Q: The target is a DUF2691 family protein from Paenibacillaceae.

Target sequence: MKRGIQFQIPNEYGSFLGEILKPIKIADYDWFVGGEESYVVVENSLGDSLFPDRVMGMAGEELQQMIDGNNYYLIFANLKAYPRGATIIDIETYEDYAESECRLALLVIDSSYVAVYIKDAEKREEMLEHIKRLGYEALHYITDDNDVRTKLSVW

Starting minibinder: SVDLRLYEGAFDFLENKLSTPDEVERAFRAFVQAIRASDLSIPDQIEVLARGARRLRRGYQRAAQ

Predicted structure:
């Protein structure tokens, strides 16, 4: 069974989260934001953290403004989308994710590896085609048989 | 370009001297802050940070076996 997709982005700063999540109606969700090391880039300098301290319920409109309105360097990022009003928890494993109300989990690891888990099959396929059009490297499905990740987090 | 050999001590620490998730998180955050405070250009900072992240993950995966 397909769980999501993974691919690689270049080790550069930019607006990669905004580009990757373009097919997702970010504002329709509340977001867990945690376990990340990512920095705004201003005039040749790594500035403040892109995201505030770990957040157990960022409104999607706020998240969208942050990832579309900034230039940033991603080292680690951990974003999880919940239906608006859902109880947001700190998901640790894929089993936790599968049993939760979470609809999408996005991880950035080592500034380059991106994993996007999506429960809805049609949205998952739309994301695959979107990433394919962007031309990011090493694009493939994450499946029950090939997922070697022990935790659904960046650590 | 940056001479990565100057950072091998930090890379070895990230890979081999950490045992818990809390230690890993705190150590990497400290490493990032040290590089941000350095006089390296942003391309050089990124090169060092990416290498450090990769070394950290290698050690973490080994410990999680």
């Amino acid at each position: 069974m397909k769980r999501g997709i993974q691919f690689q982005i270049p080790n550069e700063y930019g607006s990669f989260l905004g580009e990757i999540l373009k097919p997702i109606k970010i504002a329709d969700y509340d977001w867990f934001v945690g376990g990340e090391e990512s920095y705004v880039v201003v005039e040749n300098s790594l500035g403040d953290s892109l995201f505030p301290d770990r957040v157990m319920g960022m409104a999607g409109e706020e998240l969208q403004q942050m990832i579309d309105g900034n230039n940033y360097y991603l080292i680690f990022a951990n974003l999880k989308a919940y239906p608006r009003g859902a109880t947001i928890i700190d998901i640790e494993t894929y089993e936790d994710y599968a049993e939760s109300e979470c609809r999408l989990a996005l991880l950035v690891i080592d500034s380059s590896y991106v994993a996007v888990y999506i429960k809805d099959a049609e949205k998952r396929e739309e994301m695959l085609e979107h990433i394919k059009r962007l031309g990011y490297e090493a694009l493939h499905y994450i499946t029950d048989d090939n997922d070697v990740r022990t935790k659904l987090s960046v650590w | 370009s940056v001479d990565l050999r100057l950072y091998e001590g930090a890379f070895d620490f990230l890979e081999n001297k950490l045992s818990t998730p809390d230690e890993v998180e705190r150590a990497f955050r400290a490493f990032v802050q040290a590089i941000r405070a350095s006089d390296l250009s942003i391309p050089d900072q990124i090169e060092v940070l990416a290498r450090g992240a990769r070394r950290l993950r290698r050690g973490y995966q080994r410990a999680a076996q």

Every structure here is a computed model, and every outcome is predicted rather than measured.

What does R36H do in the first round?

A: The binder's Arg36 rests against target Leu46 and hydrogen-bonds to the backbone of target Gly47. The variant scores far below the start. Histidine touches target Tyr39 and Leu46 but loses the hydrogen bond, probably for lack of reach.

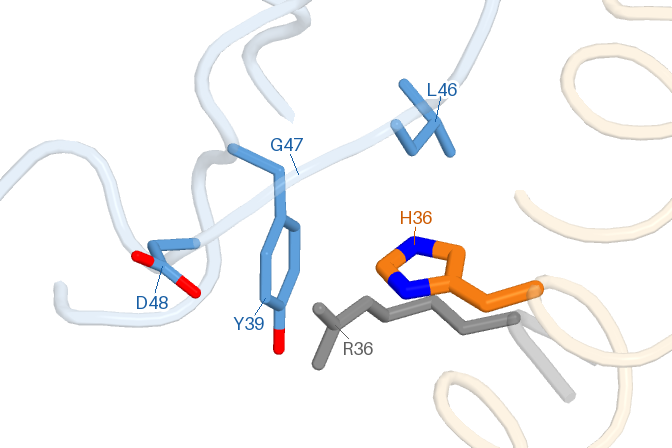
R36H is shown with the old side chain gray, the new one orange, and target Tyr39, Leu46, Gly47 and Asp48 blue. These views use one predicted model apiece and draw its polar contacts as dashes; a bond that most other predictions lack is treated as absent in the text.

Q: What about R29G+A53L+R54D+Y60F?

A: Binder Arg29 forms a salt bridge with target Glu37, while Ala53, Arg54 and Tyr60 respectively meet target Phe76, Asp110 (faintly) and Trp155. This also scores far below the start. No reliable pose emerges, so the cause is unclear, though losing the salt bridge may contribute.

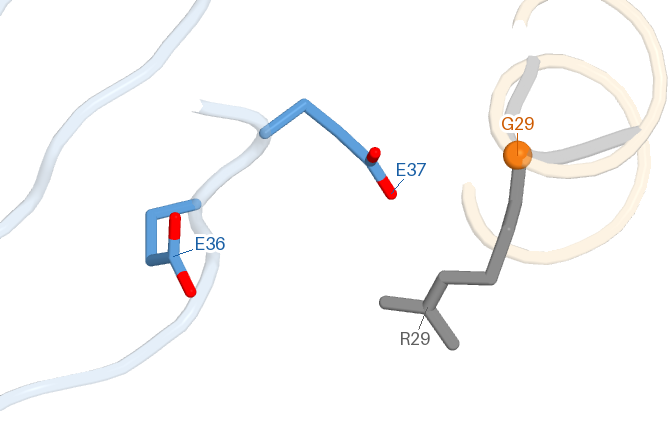
R29G is overlaid on the earlier pose, near target Glu36 and Glu37.

Q: How does E25W+L56A fare?

A: Binder Glu25 has no stable contact, and Leu56 leans on target Trp155. The pair scores above the start and becomes the working design. Both new residues touch Trp155, while binder Val24 lets go of it. Adding a ring and trimming a neighbor may fit that tryptophan better, but neither substitution is tested alone.

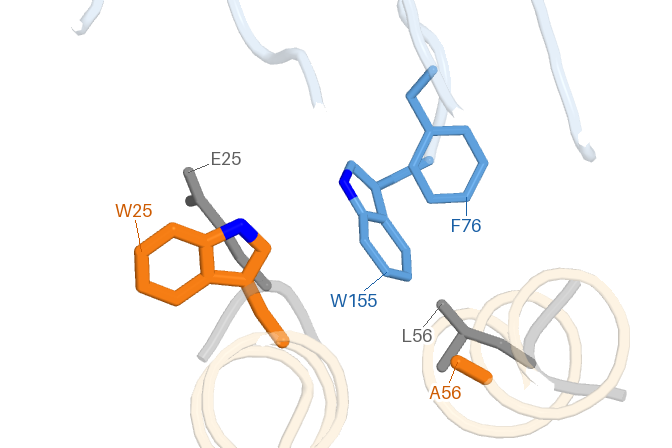
E25W+L56A is shown with target Phe76 and Trp155.

Q: And L49V?

A: Binder Leu49 sits against target Tyr73 and Ile75. Valine scores below the working design. It keeps both partners, but contacts with target Trp155 and Glu12 disappear elsewhere, suggesting that the shorter, branched side chain seats the helix less well.

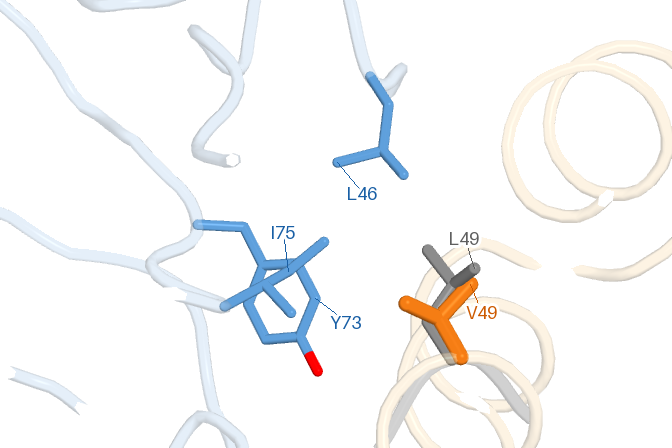
L49V appears beside target Leu46, Tyr73 and Ile75.

Q: What happens with I46M?

A: Binder Ile46 touches target Glu12 and Tyr73, with backbone hydrogen bonds to target Asn11 and Tyr73. Methionine scores above the working design and is kept. It preserves those contacts and adds target Tyr13, probably because its longer, flexible chain can reach that ring.

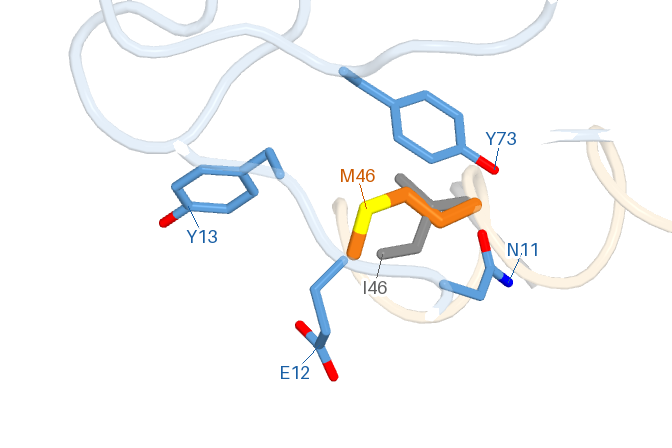
I46M is shown among target Asn11, Glu12, Tyr13 and Tyr73.

Q: Where does M46I+R51E land?

A: Binder Met46 holds the contacts just described, and Arg51 has no lasting partner. The result scores below the working design. Isoleucine touches target Asn11 but gives up Tyr13, and binder Glu51 stays unengaged. Given the previous round, the reversal is the likely cause.

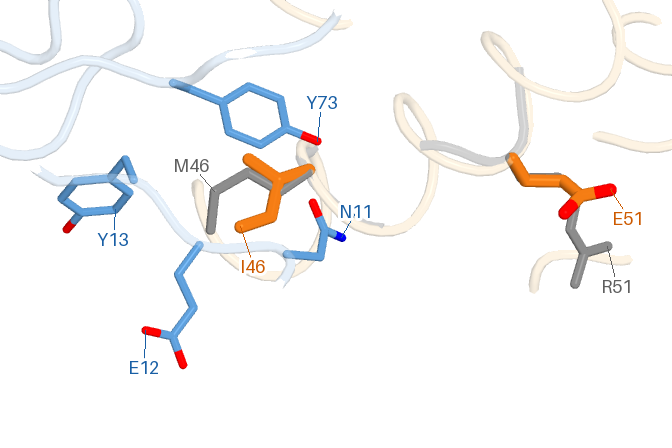
M46I+R51E is drawn with target Asn11, Glu12, Tyr13 and Tyr73.

Q: What comes of R29Y+R36I+R54K+Q61Y?

A: Binder Arg29 pairs with target Glu37, and Arg36 meets target Tyr39, Leu46 and Gly47. Binder Arg54 touches target Asp110, and Gln61 grazes target Trp155. The variant scores about level with the working design and is not adopted. The Glu37 salt bridge and Gly47 hydrogen bond vanish, while binder Lys54 still meets Asp110 and Tyr61 settles against target Trp155. Added packing may offset the lost polar contacts.

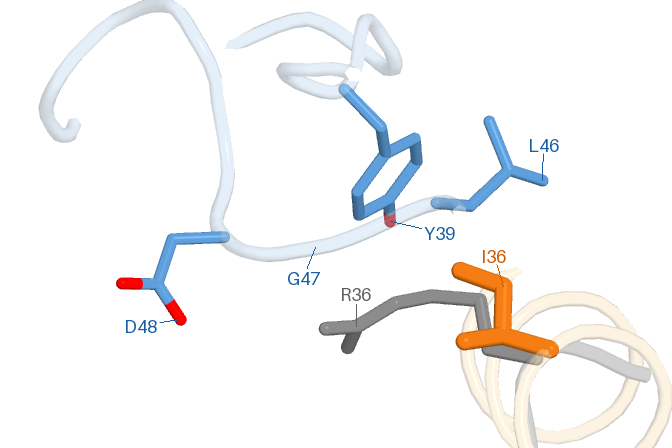
R36I is shown near target Tyr39, Leu46, Gly47 and Asp48.

Q: And Q33S?

A: Binder Gln33 hydrogen-bonds to target Tyr39. Serine scores roughly the same, and glutamine stays. The bond is gone, so it seems to contribute little.

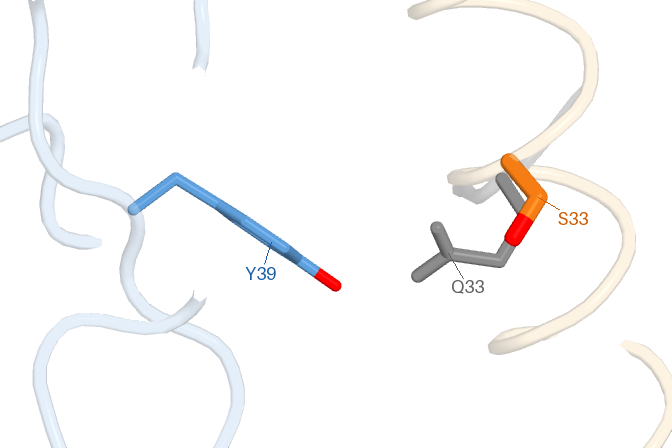
Q33S appears with target Tyr39.

Q: How about V32L+A50W+A56I+R57W?

A: Binder Val32 touches target Tyr39, and Ala50 skims target Asn11, Tyr73, Asp110 and Ser111. Binder Ala56 and Arg57 meet target Trp155, with the arginine also touching target Ile109 and pairing with Asp110. The combination scores far below the working design and yields no dependable pose. Every side chain grows, so crowding is plausible, as is the loss of the salt bridge.

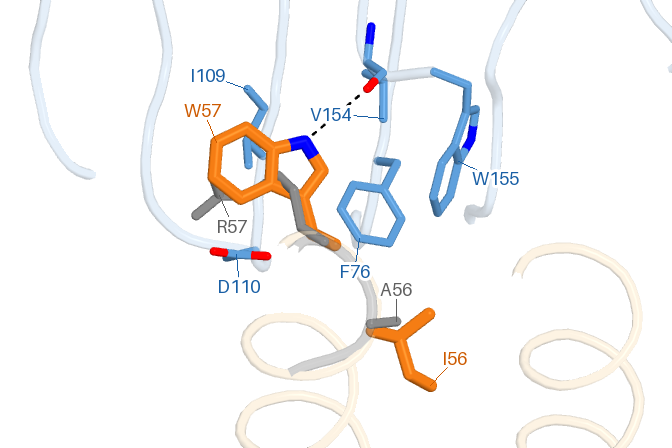
A56I+R57W is shown with target Phe76, Ile109, Asp110, Val154 and Trp155.

Q: What does S19D+W25R+M46F+Q61R do?

A: Binder Ser19 sits in a loop without a steady partner. Binder Trp25 lies against target Trp155, which Gln61 only brushes, and Met46 touches target Glu12, Tyr13 and Tyr73. This set scores above the working design, and all four substitutions carry forward.

Binder Phe46 keeps the backbone bonds and extends its packing to target Asn11 and Leu46. Binder Arg25 still touches Trp155, Asp19 remains free, and Arg61 hydrogen-bonds to the Trp155 backbone despite the like charge of target Arg149 nearby. The broad ring and the new bond may both help, but this round cannot separate them.

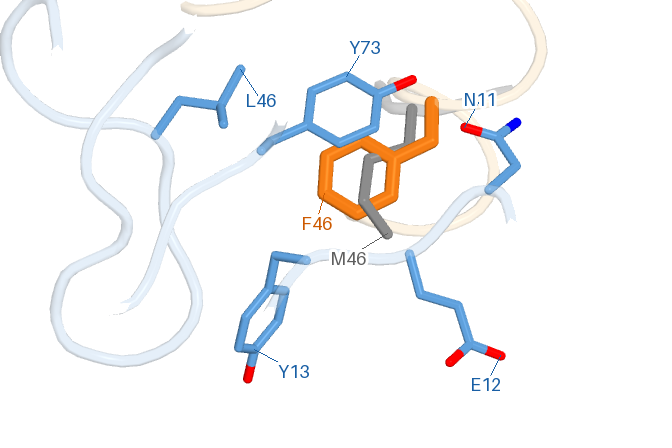
M46F is shown among target Asn11, Glu12, Tyr13, Leu46 and Tyr73.

Q: What is the effect of F28P?

A: Binder Phe28 nestles among target Glu37, Ile75, Phe76 and Trp155. Proline scores far below the working design. It only grazes target Glu37 and Tyr39, and the binder shifts. Proline probably both empties a hydrophobic site and distorts the helix.

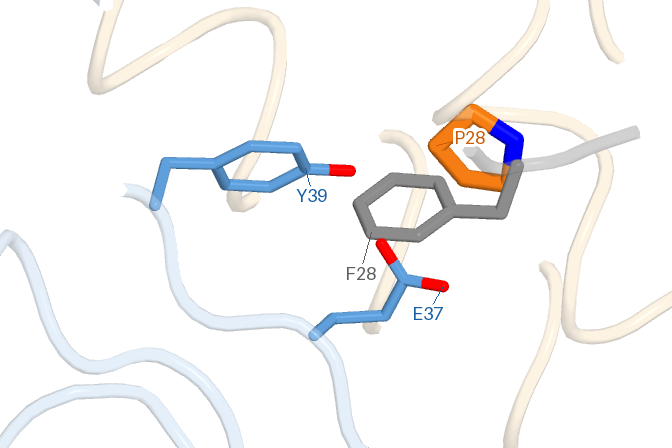
F28P is shown near target Glu37 and Tyr39, with the old binder overlaid on the new pose.

Q: And F28D+Q33F+I42A+E47D?

A: Binder Phe28 fills that same site, Gln33 bonds to target Tyr39, Ile42 touches target Asn44, and Glu47 brushes target Asn11. Together the substitutions score far below the working design. Binder Asp28 still touches Trp155 but puts negative charge beside target Glu37, and binder Arg29 loses its salt bridges. Binder Phe33 drops the Tyr39 bond, while Ala42 and Asp47 keep their neighbors. Repulsion and lost packing at position 28 are likely contributors, though not isolated.

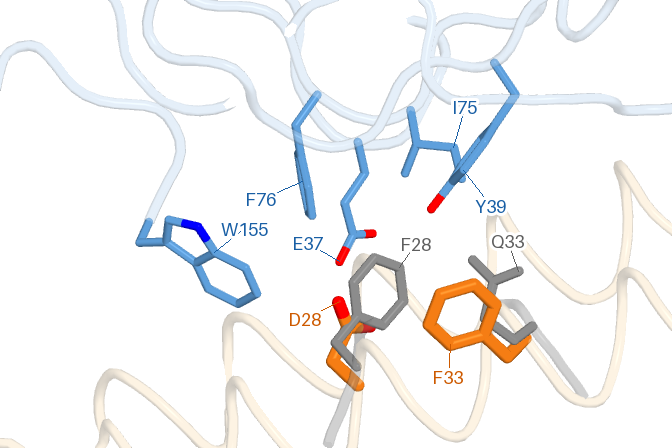
F28D+Q33F is drawn with target Glu37, Tyr39, Ile75, Phe76 and Trp155.

Q: How does I42H+Y60V compare?

A: Binder Ile42 contacts target Asn44, and Tyr60 lies against target Trp155. The pair scores far below the working design. Neither replacement holds a contact and the pose moves, suggesting that one or both original residues help seat the binder.

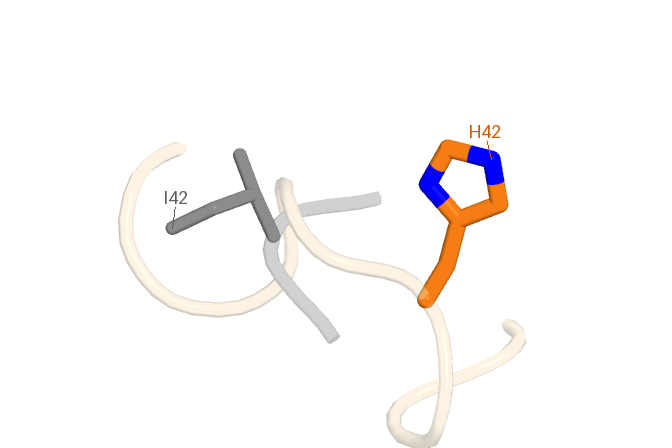
I42H is shown with the old binder overlaid on the new pose and no target residue close enough to draw.

Q: What about F46V+L49R?

A: Binder Phe46 spans target Asn11, Glu12, Tyr13, Leu46 and Tyr73, while Leu49 covers target Tyr73 and Ile75. This variant scores far below the working design. Valine loses target Glu12 and Leu46. Arginine bonds to target Tyr13 and touches Leu46 and Tyr73, but leaves Ile75. Reduced bulk and a charge on a hydrophobic patch could each be costly.

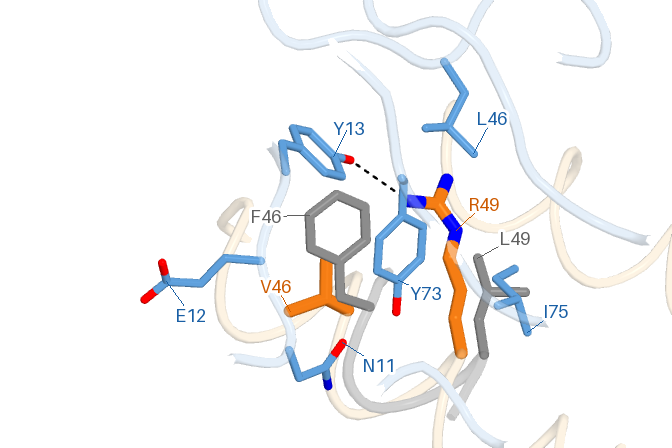
F46V+L49R is shown with target Asn11, Glu12, Tyr13, Leu46, Tyr73 and Ile75.

Q: And I42S?

A: Binder Ile42 has only target Asn44 as a steady partner. Serine scores far below the working design. It makes no lasting contact, and binder Arg29, Gln33 and Phe46 lose target Asp53, Tyr39 and Asn11, respectively. Isoleucine may steady the helix, since its own contact hardly explains so large a drop.

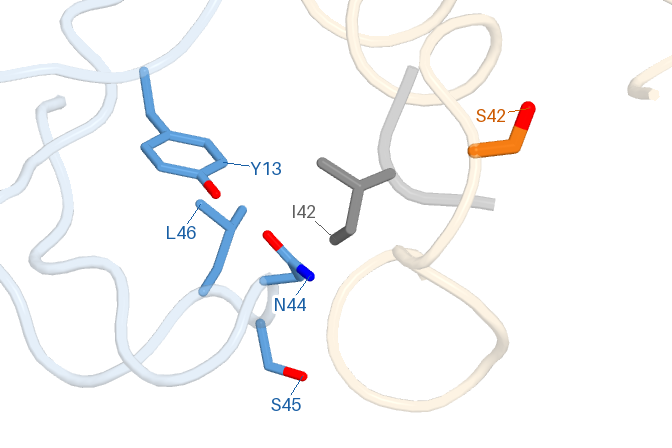
I42S appears near target Tyr13, Asn44, Ser45 and Leu46.

Q: What does F46S do?

A: Binder Phe46 spreads its ring across the patch around target Tyr13 and Tyr73. With serine, the variant scores below the working design. The backbone bonds survive, but packing shrinks to Tyr73 alone, which suggests that the ring's coverage matters.

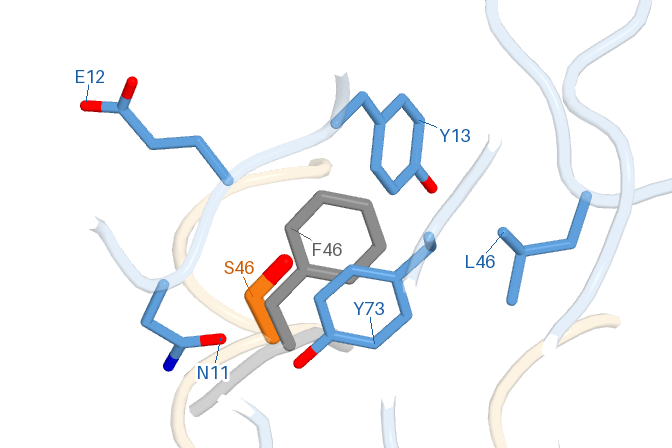
F46S is shown among target Asn11, Glu12, Tyr13, Leu46 and Tyr73.

Q: Which design comes out best overall?

A: The working design carrying S19D+E25R+I46F+L56A+Q61R, which scores far above the start and has a confidently predicted interface.

Its sequence: SVDLRLYEGAFDFLENKLDTPDEVRRAFRAFVQAIRASDLSIPDQFEVLARGARRARRGYRRAAQ

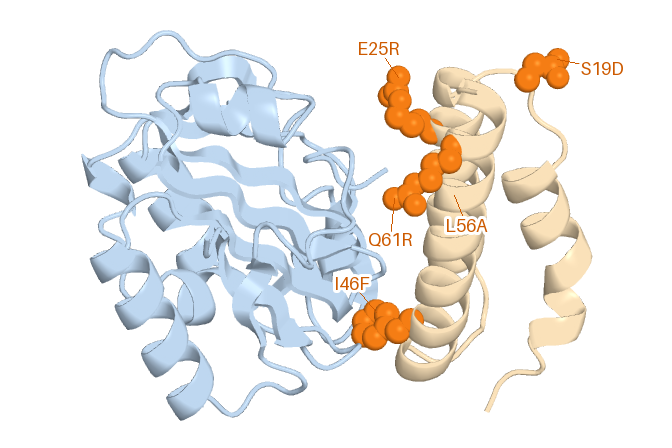
The final complex shows the target in pale blue and the binder in pale orange, with side chains changed from the start as orange spheres.

Q: What does this target want from a binder?

A: The predictions favor hydrophobic packing from two helices. On the binder, that means Phe28 against target Ile75, Phe76 and Trp155, Leu49 on target Tyr73 and Ile75, and Ile42 beside target Asn44. Position 46 does best with a large nonpolar side chain, such as phenylalanine or methionine, reaching target Tyr13.

Around that core, they favor long arginines: Arg36 to the backbone of target Gly47 and, on less direct evidence, Arg29 to target Glu37 and Asp53 and Arg57 to target Asp110. Binder Arg25, Tyr60 and Arg61 surround target Trp155 in the best model, though none is tested alone. Binder position 33 tolerates serine.

The predictions disfavor proline at 28, histidine at 36, serine at 42 or 46, and valine at 49. Combined substitutions also caution against charge at 28 or 49 and against enlarging several interface residues at once.